# Side-chain swaps in a nanobody directed at CysB

The site on CysB, a transcriptional regulator from Gammaproteobacteria, poses a mixed chemical problem. Aliphatic and aromatic side chains on a helix and its neighbouring loops lie beside acidic and other polar groups, so a binder must cover the greasy surface without stranding the polar one.

Target sequence: MALHMHQGSPMQIAEMAADGTVDFAIATEALEQFSDLVMMPCYRWNRCVVVPQGHPLTKVPKLTLELLAEYPIVTYVFGFTGRSKLDEAFSHRGLVPKVVFTAADADVIKTYVRLNLGVGIVARMAVDEEVDSDLVVLDASDLFESSVTKIAFRRGTFLRGFMCDFIEKFAPHLTREVMAKAIQCHNKQEMEELFANVELPVH

Starting nanobody: QVQLAESGGGLVQPGGSLRLSCSASGGYSLILGMGWYRQAPGKQRELVASISLIGAGYTNYADSVKGRFTISRDNVEKRVYLEMNNLKPEDTAVYYCNAPIRRGNYWGQGTQVTVSS

Folding the sequences together gives this model.
């Protein structure tokens, strides 16, 4: 039995899971818009800022949202990969970031950063120390709220054994027992209570 | 495999102009952006200008060439150009076309630009 992977916007993927076109979806956003989804947290992650060598931001003592707003920014498309948390941070400070290019894929963002076409804002885990050793990574975990990636399936879906095995390998705290309890949750509050004592991995 | 080839270099007098061309073969559609770098003898290679190949075609220039150089693209002919005007002796260098991608960083062989009386 093989897994078939579909890539798409978080909204498209969430819709496909909710209507049964796919068995489950993994996304940071959009899943909550569909009431028929059982949604389980997998991991928490933070953003970083990436710039080329010698960029002025590498020389500041402390990175701030005000400083970031002074530069052209390359980041995720609206509705992808926690873009809402980025927008909220700037909006809360009354700042309008100069977003000059957006992409669904961090590799595209990093390509534009390498060409000095903008300051990149990406998930920290999207930066590989070996492959991306030419980029300077600036920690931004105190500038943007962390995001949670969730796995979701349509309520009533029968998860076959290999799908449960995949989910548990992907997020070890999502055992068959935990998933069975998650299926019984009827609202966000019950789901939060189920995971209240679970410390998510931070990536 | 993407292959990049530069042309248009040469010897020119100060105040003169040159147009560099970079052709890409074997996968232009895989390239999201391209840059022109230059390297003078004994110096580090430096980014001179860059352009996005998708969307609105955003550009960036090194401070030393702003107002004198113009980068442009022709996605139909699969070329990127560098128009160099009001050339100065300090612009003398080998100019390289560059295309970073996910699994590689492609470079042309370089074309010599010499600005001298």
């Amino acid at each position: 039995m093989a897994l078939h992977m579909h890539q798409g916007s978080p909204m498209q993927i969430a819709e496909m899971a909710a209507d049964g076109t796919v068995d489950f979806a993994i996304a940071t956003e959009a899943l909550e818009q569909f009431s028929d989804l059982v949604m389980m947290p997998c991991y928490r992650w933070n953003r970083c800022v990436v710039v080329p060598q010698g960029h002025p931001l590498t020389k500041v003592p402390k990175l701030t949202l005000e400083l970031l707003a002074e530069y052209p920014i390359v980041t995720y498309v609206f509705g992808f990969t926690g873009r809402s948390k980025l927008d909220e941070a700037f909006s809360h400070r009354g700042l309008v970031p100069k977003v000059v290019f957006t992409a669904a894929d961090a590799d595209v963002i990093k390509t534009y950063v390498r060409l000095n076409l903008g300051v990149g804002i990406v998930a920290r885990m999207a930066v590989d120390e070996e492959v991306d050793s030419d980029l300077v990574v600036l920690d931004a975990s105190d500038l943007f709220e962390s995001s949670v990636t969730k796995i979701a399936f349509r309520r009533g879906t029968f998860l076959r054994g290999f799908m449960c095995d995949f989910i548990e390998k992907f997020a070890p705290h999502l055992t068959r027992e935990v998933m069975a309890k998650a299926i019984q949750c009827h609202n966000k509050q019950e789901m939060e209570e189920l995971f209240a004592n679970v410390e998510l991995p931070v990536h | 495999q993407v292959q990049l080839a530069e042309s248009g270099g040469g010897l020119v007098q100060p105040g003169g102009s040159l147009r560099l061309s970079c052709s890409a073969s074997g996968g232009y559609s895989l390239i999201l952006g391209m840059g022109w770098y230059r390297q003078a003898p004994g110096k580090q290679r430096e980014l001179v200008a860059s352009i996005s190949l998708i969307g609105a075609g955003y550009t960036n220039y090194a401070d030393s060439v702003k107002g004198r150089f113009t980068i442009s693209r022709d996605n139909v002919e699969k070329r990127v150009y560098l128009e160099m005007n009001n050339l100065k002796p300090e612009d003398t260098a080998v100019y390289y076309c560059n295309a970073p991608i996910r699994r590689g960083n492609y470079w042309g062989q370089g074309t010599q630009v010499t600005v001298s009386s």

Residues are numbered sequentially along each chain, not by an antibody scheme. All structures and outcomes here are predictions, with no measured affinities behind them.

In the starting model, the nanobody's L32 (CDR1) lies against target V108 and Y112. In CDR2, S50 hydrogen-bonds to the backbone of target L115 and S52 to Y112, while I54 and Y58 meet target F101 and V100. Framework L47 and N60 contact target L115 and N116. In CDR3, P100 covers target T111 and L115, and R102 pairs with target D105 and D107.

Each variant is built on the incumbent, the best design so far, and compared with it. All swaps are in the nanobody.

## G35R

G35, in CDR1, only grazes target L115. With arginine in its place, the variant scores far below the incumbent and yields no reliable model of the complex. A long, charged side chain probably finds neither room nor a suitable partner beside the leucine.

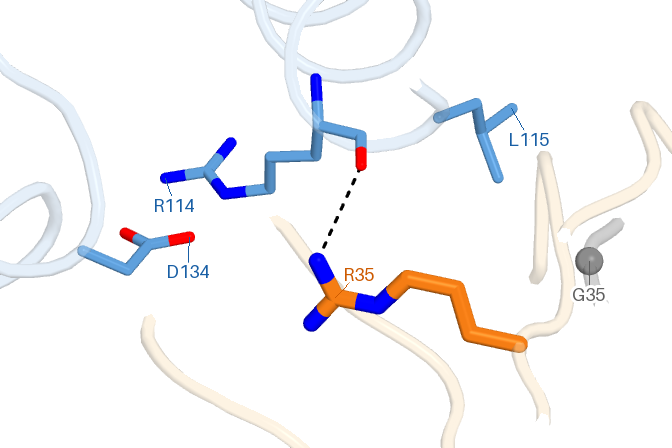
G35R near target R114, L115 and D134, with the old side chain gray, the new one orange and target residues blue. The close-ups each come from a single predicted structure, whose polar contacts are dashed; a bond that most other predictions lack is treated as absent in the text.

## G35M/I51V

Methionine replaces G35, beside target L115, and valine replaces I51, a CDR2 residue in marginal contact with target L117. The pair scores far below the incumbent, again without a dependable pose. The swaps cannot be separated, but the result fits a size limit at position 35 that applies to uncharged side chains too.

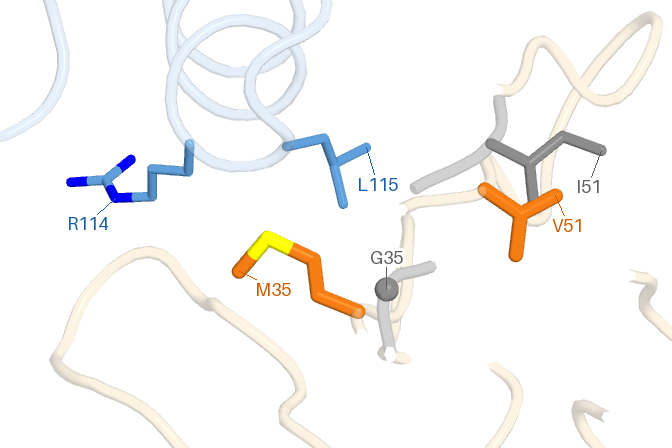
G35M/I51V with target R114 and L115.

## P100I/R102M

Both swaps are in CDR3, where P100 rests on target T111 and L115 and R102 forms salt bridges with target D105 and D107. This variant scores well below the incumbent, and its placement is uncertain. Methionine cannot pair with the aspartates, and isoleucine may alter the loop's shape. Either could be responsible.

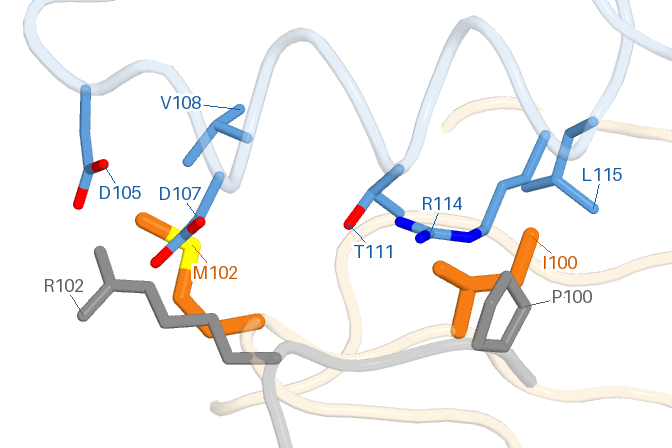
P100I/R102M laid onto the earlier design's pose, with target D105, D107, V108, T111, R114 and L115.

## G33M/S52W

G33, in CDR1, skims target L115, while S52 lies against target Y112 and hydrogen-bonds to it. Methionine and tryptophan at these positions score far below the incumbent. No trustworthy complex emerges, plausibly because the added bulk holds the surfaces apart.

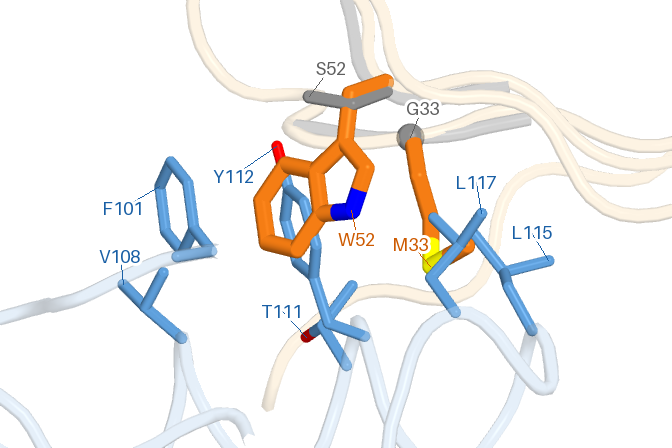
G33M/S52W laid onto the earlier design's pose, with target F101, V108, T111, Y112, L115 and L117.

## G35S

Serine replaces G35 at the edge of target L115. The variant scores above the starting design and becomes the incumbent.

S35 itself still only brushes L115, and the differences lie elsewhere. Nanobody Y37 gains a hydrogen bond to target N116, L32 reaches target T111, and P100 meets target R114. In exchange, L32 loses its backbone hydrogen bond to Y112, and L47 and S50 lose their packing against L115. Serine seems small enough to fit and may shift the interface a little, though these contacts do not clearly explain the gain.

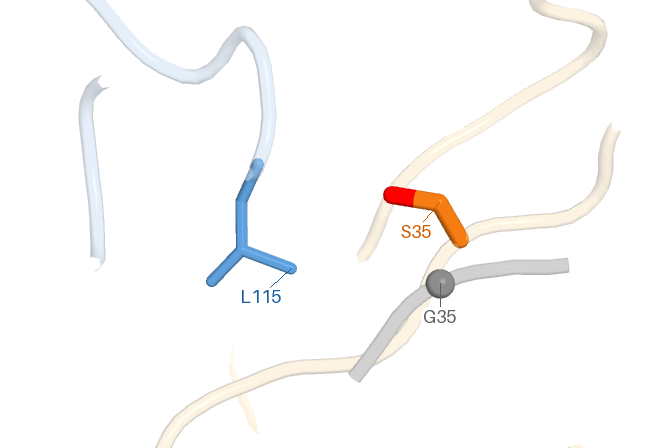
G35S beside target L115.

## L32D/R102K

L32 covers target V108, T111 and Y112, and R102 pairs with target D105 and D107. With aspartate and lysine respectively, the design scores far below the incumbent and has no credible pose. Aspartate would press a charge against a largely nonpolar patch, while lysine keeps arginine's charge but lacks its broad hydrogen-bonding group. The first seems the harsher change, but neither is tested alone.

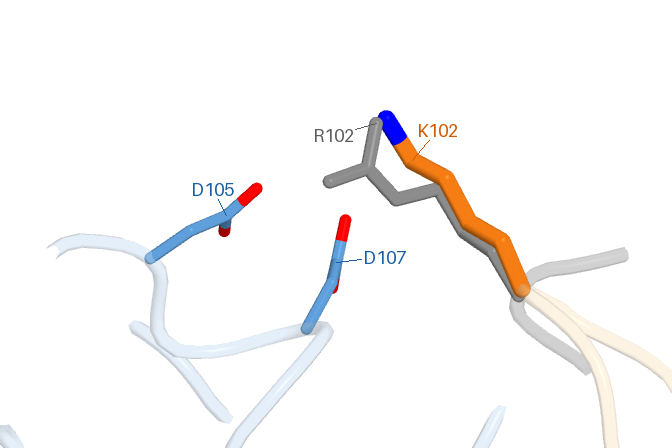
R102K with target D105 and D107.

## L32F/G33H

Phenylalanine replaces L32 over target V108, T111 and Y112, and histidine replaces G33 at the fringe of target L115. The result scores far below the incumbent, with no reliable docking. Position 32 stays hydrophobic, so crowding by one or both rings is a reasonable inference.

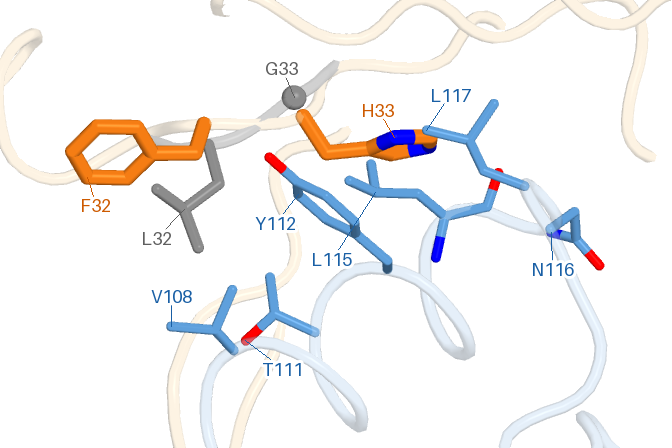
L32F/G33H laid onto the earlier design's pose, with target V108, T111, Y112, L115, N116 and L117.

## I54V

In the incumbent's model, I54 of CDR2 makes only light contact with target Y112. Valine scores about level with it, and the swap is not kept. V54 settles against target F101 and S52 against Y112, but L32 loses its packing with Y112. These changes may simply cancel.

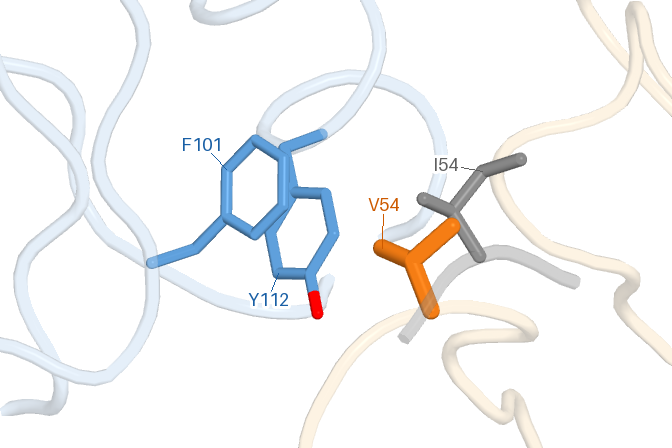
I54V with target F101 and Y112.

## M34V/P100G

M34, in CDR1, lies just within reach of target L115, and P100 sits against target R114 and L115. Together, valine and glycine score above the incumbent, and both are carried forward alongside G35S.

The new residues contribute little directly: V34 grazes L115, and G100 grazes T111 and L115. Around them, S35 hydrogen-bonds to the L115 backbone, L32 regains its backbone hydrogen bond to Y112, and S52 packs against Y112. Smaller residues may let the nanobody seat more closely on the helix, though the credit belongs to the pair.

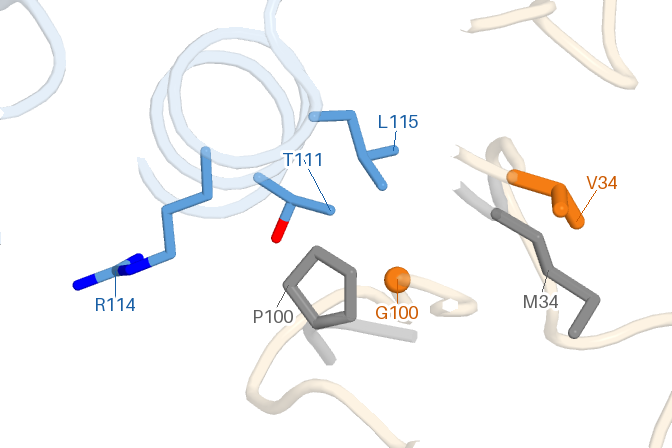
M34V/P100G with target T111, R114 and L115.

## S50L

S50 hydrogen-bonds to the backbone of target L115 and contacts target L117. Leucine here scores far below the incumbent.

L50 still meets L117 but cannot form the hydrogen bond. Nanobody N60 also loses its bond to the backbone of target N116, and a new contact between nanobody N105 and target R114 does not compensate. Although target leucines flank this position, it apparently needs a small polar group to satisfy the backbone.

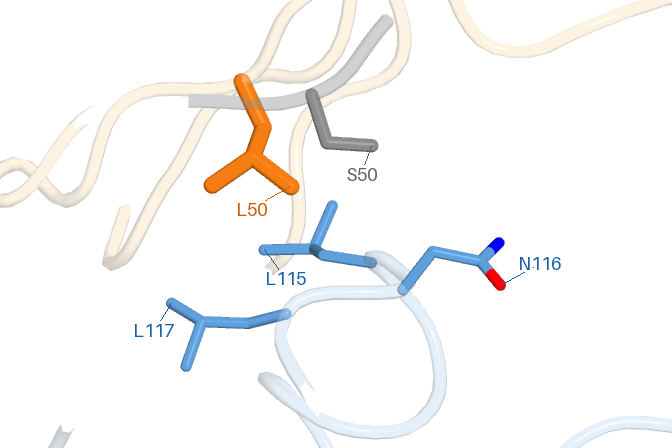
S50L with target L115, N116 and L117.

## Y58L

Y58, in CDR2, spans target P72, V100 and L117. The leucine variant scores about the same as the incumbent, which stays. L58 keeps V100 and L117 but gives up P72, and I54 slips off target F101. An aliphatic side chain appears sufficient for this nonpolar patch.

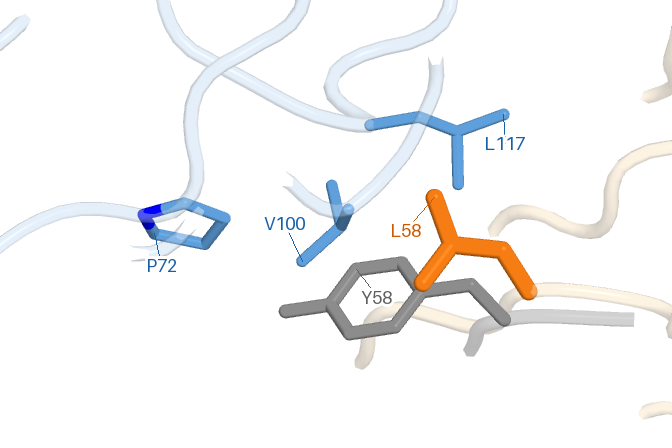
Y58L with target P72, V100 and L117.

## G100Q/R103P

In CDR3, G100 lightly touches target T111 and L115, while R103 lies against target D107 and forms a salt bridge with it. Glutamine and proline put the variant far below the incumbent, and no convincing pose results. Proline removes the charge and constrains the loop, while glutamine may crowd the helix. Their shares are unresolved.

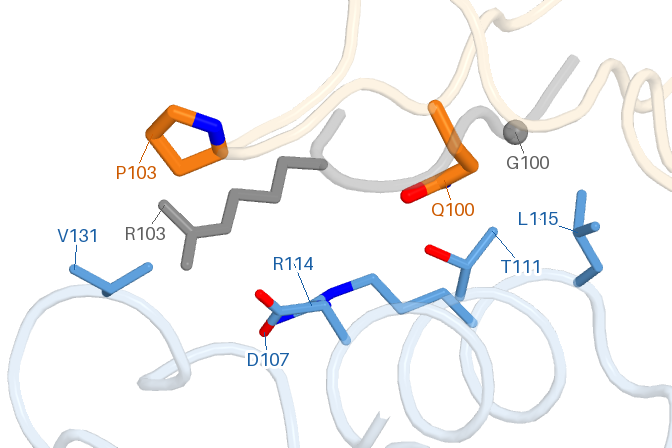
G100Q/R103P with target D107, T111, R114, L115 and V131.

## I54R

I54 now rests on target F101. Arginine scores on a par with the incumbent and is not adopted. R54 only skims F101 and Y112, while S52 loses its packing with Y112 and Y58 with L117. Since isoleucine, valine and arginine perform alike, position 54 probably sits at a forgiving edge of the interface.

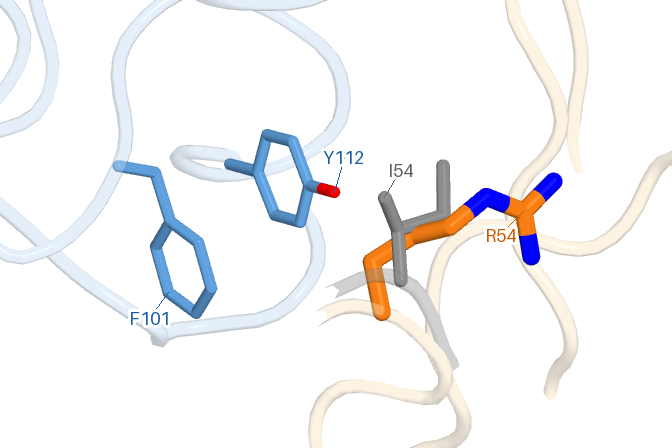
I54R with target F101 and Y112.

## S35G/Y58I

S35, hydrogen-bonded to the backbone of target L115, reverts to glycine. Isoleucine replaces Y58 over target P72, V100 and L117. The combination scores above the incumbent and takes its place.

I58 retains V100 and L117, and G35 only brushes L115. L47 and S50 again pack against L115, and N60 against N116. The S35 hydrogen bond disappears, as do those from Y37 to N116 and from S52 to Y112, along with the contact between L47 and N116. Closer packing around L115 may outweigh these losses, but neither swap is isolated. The earlier benefit of serine may depend on its surroundings.

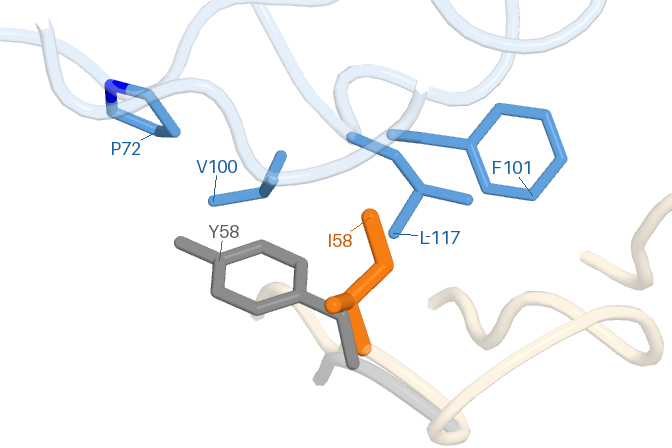
Y58I with target P72, V100, F101 and L117.

## I51K/G100H

Lysine replaces I51, at the margin of target L117, and histidine replaces G100, at the margin of target T111. This variant scores far below the incumbent and cannot be placed reliably. Position 51 usually faces the nanobody's core, where a charge could disturb the fold, and histidine may be too large beside the helix.

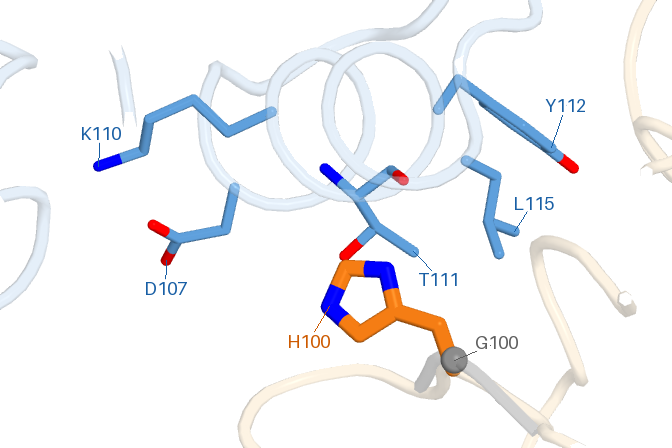
G100H laid onto the earlier design's pose, with target D107, K110, T111, Y112 and L115.

## The resulting design

The best design overall carries M34V/Y58I/P100G, with position 35 back at glycine. It scores far above the start, and its interface is predicted with confidence.

Final sequence: QVQLAESGGGLVQPGGSLRLSCSASGGYSLILGVGWYRQAPGKQRELVASISLIGAGITNYADSVKGRFTISRDNVEKRVYLEMNNLKPEDTAVYYCNAGIRRGNYWGQGTQVTVSS

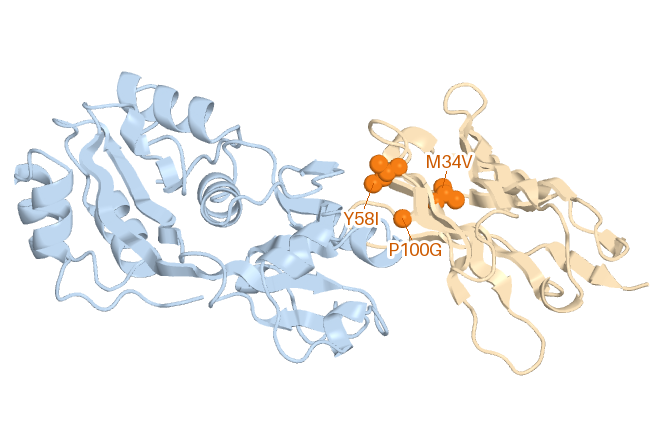
The whole final complex, with the target pale blue, the nanobody pale orange and side chains that differ from the start as orange spheres.

## What the target asks of a binder

The predictions favor a close fit around target Y112 and L115, with polar groups placed to meet the target's backbone. Nanobody L32 covers target V108, T111 and Y112 and bonds to Y112 through its backbone, while S52 adjoins Y112 and L47 contacts L115. S50 and N60 hydrogen-bond to the backbones of target L115 and N116, and the backbone of I101 bonds to target T111. The clearest requirement is a small polar side chain at 50, where leucine alone causes a large predicted loss.

At the acidic end, the models favor keeping R102 and R103, which pair with target D105 and D107 respectively, although neither is changed alone. Position 58 suits a hydrophobic residue, aliphatic or aromatic, against target V100 and L117. Position 54 tolerates variety.

The predictions argue against treating light contact as spare room. Position 35 suits glycine or serine, and arginine there is costly. Every variant with a larger residue at 33, 52 or 100, or a replacement for L32 or I51, also scores far below its incumbent, though always with a second swap present. On that less direct evidence, bulk facing the helix and charge at those two hydrophobic positions are best avoided.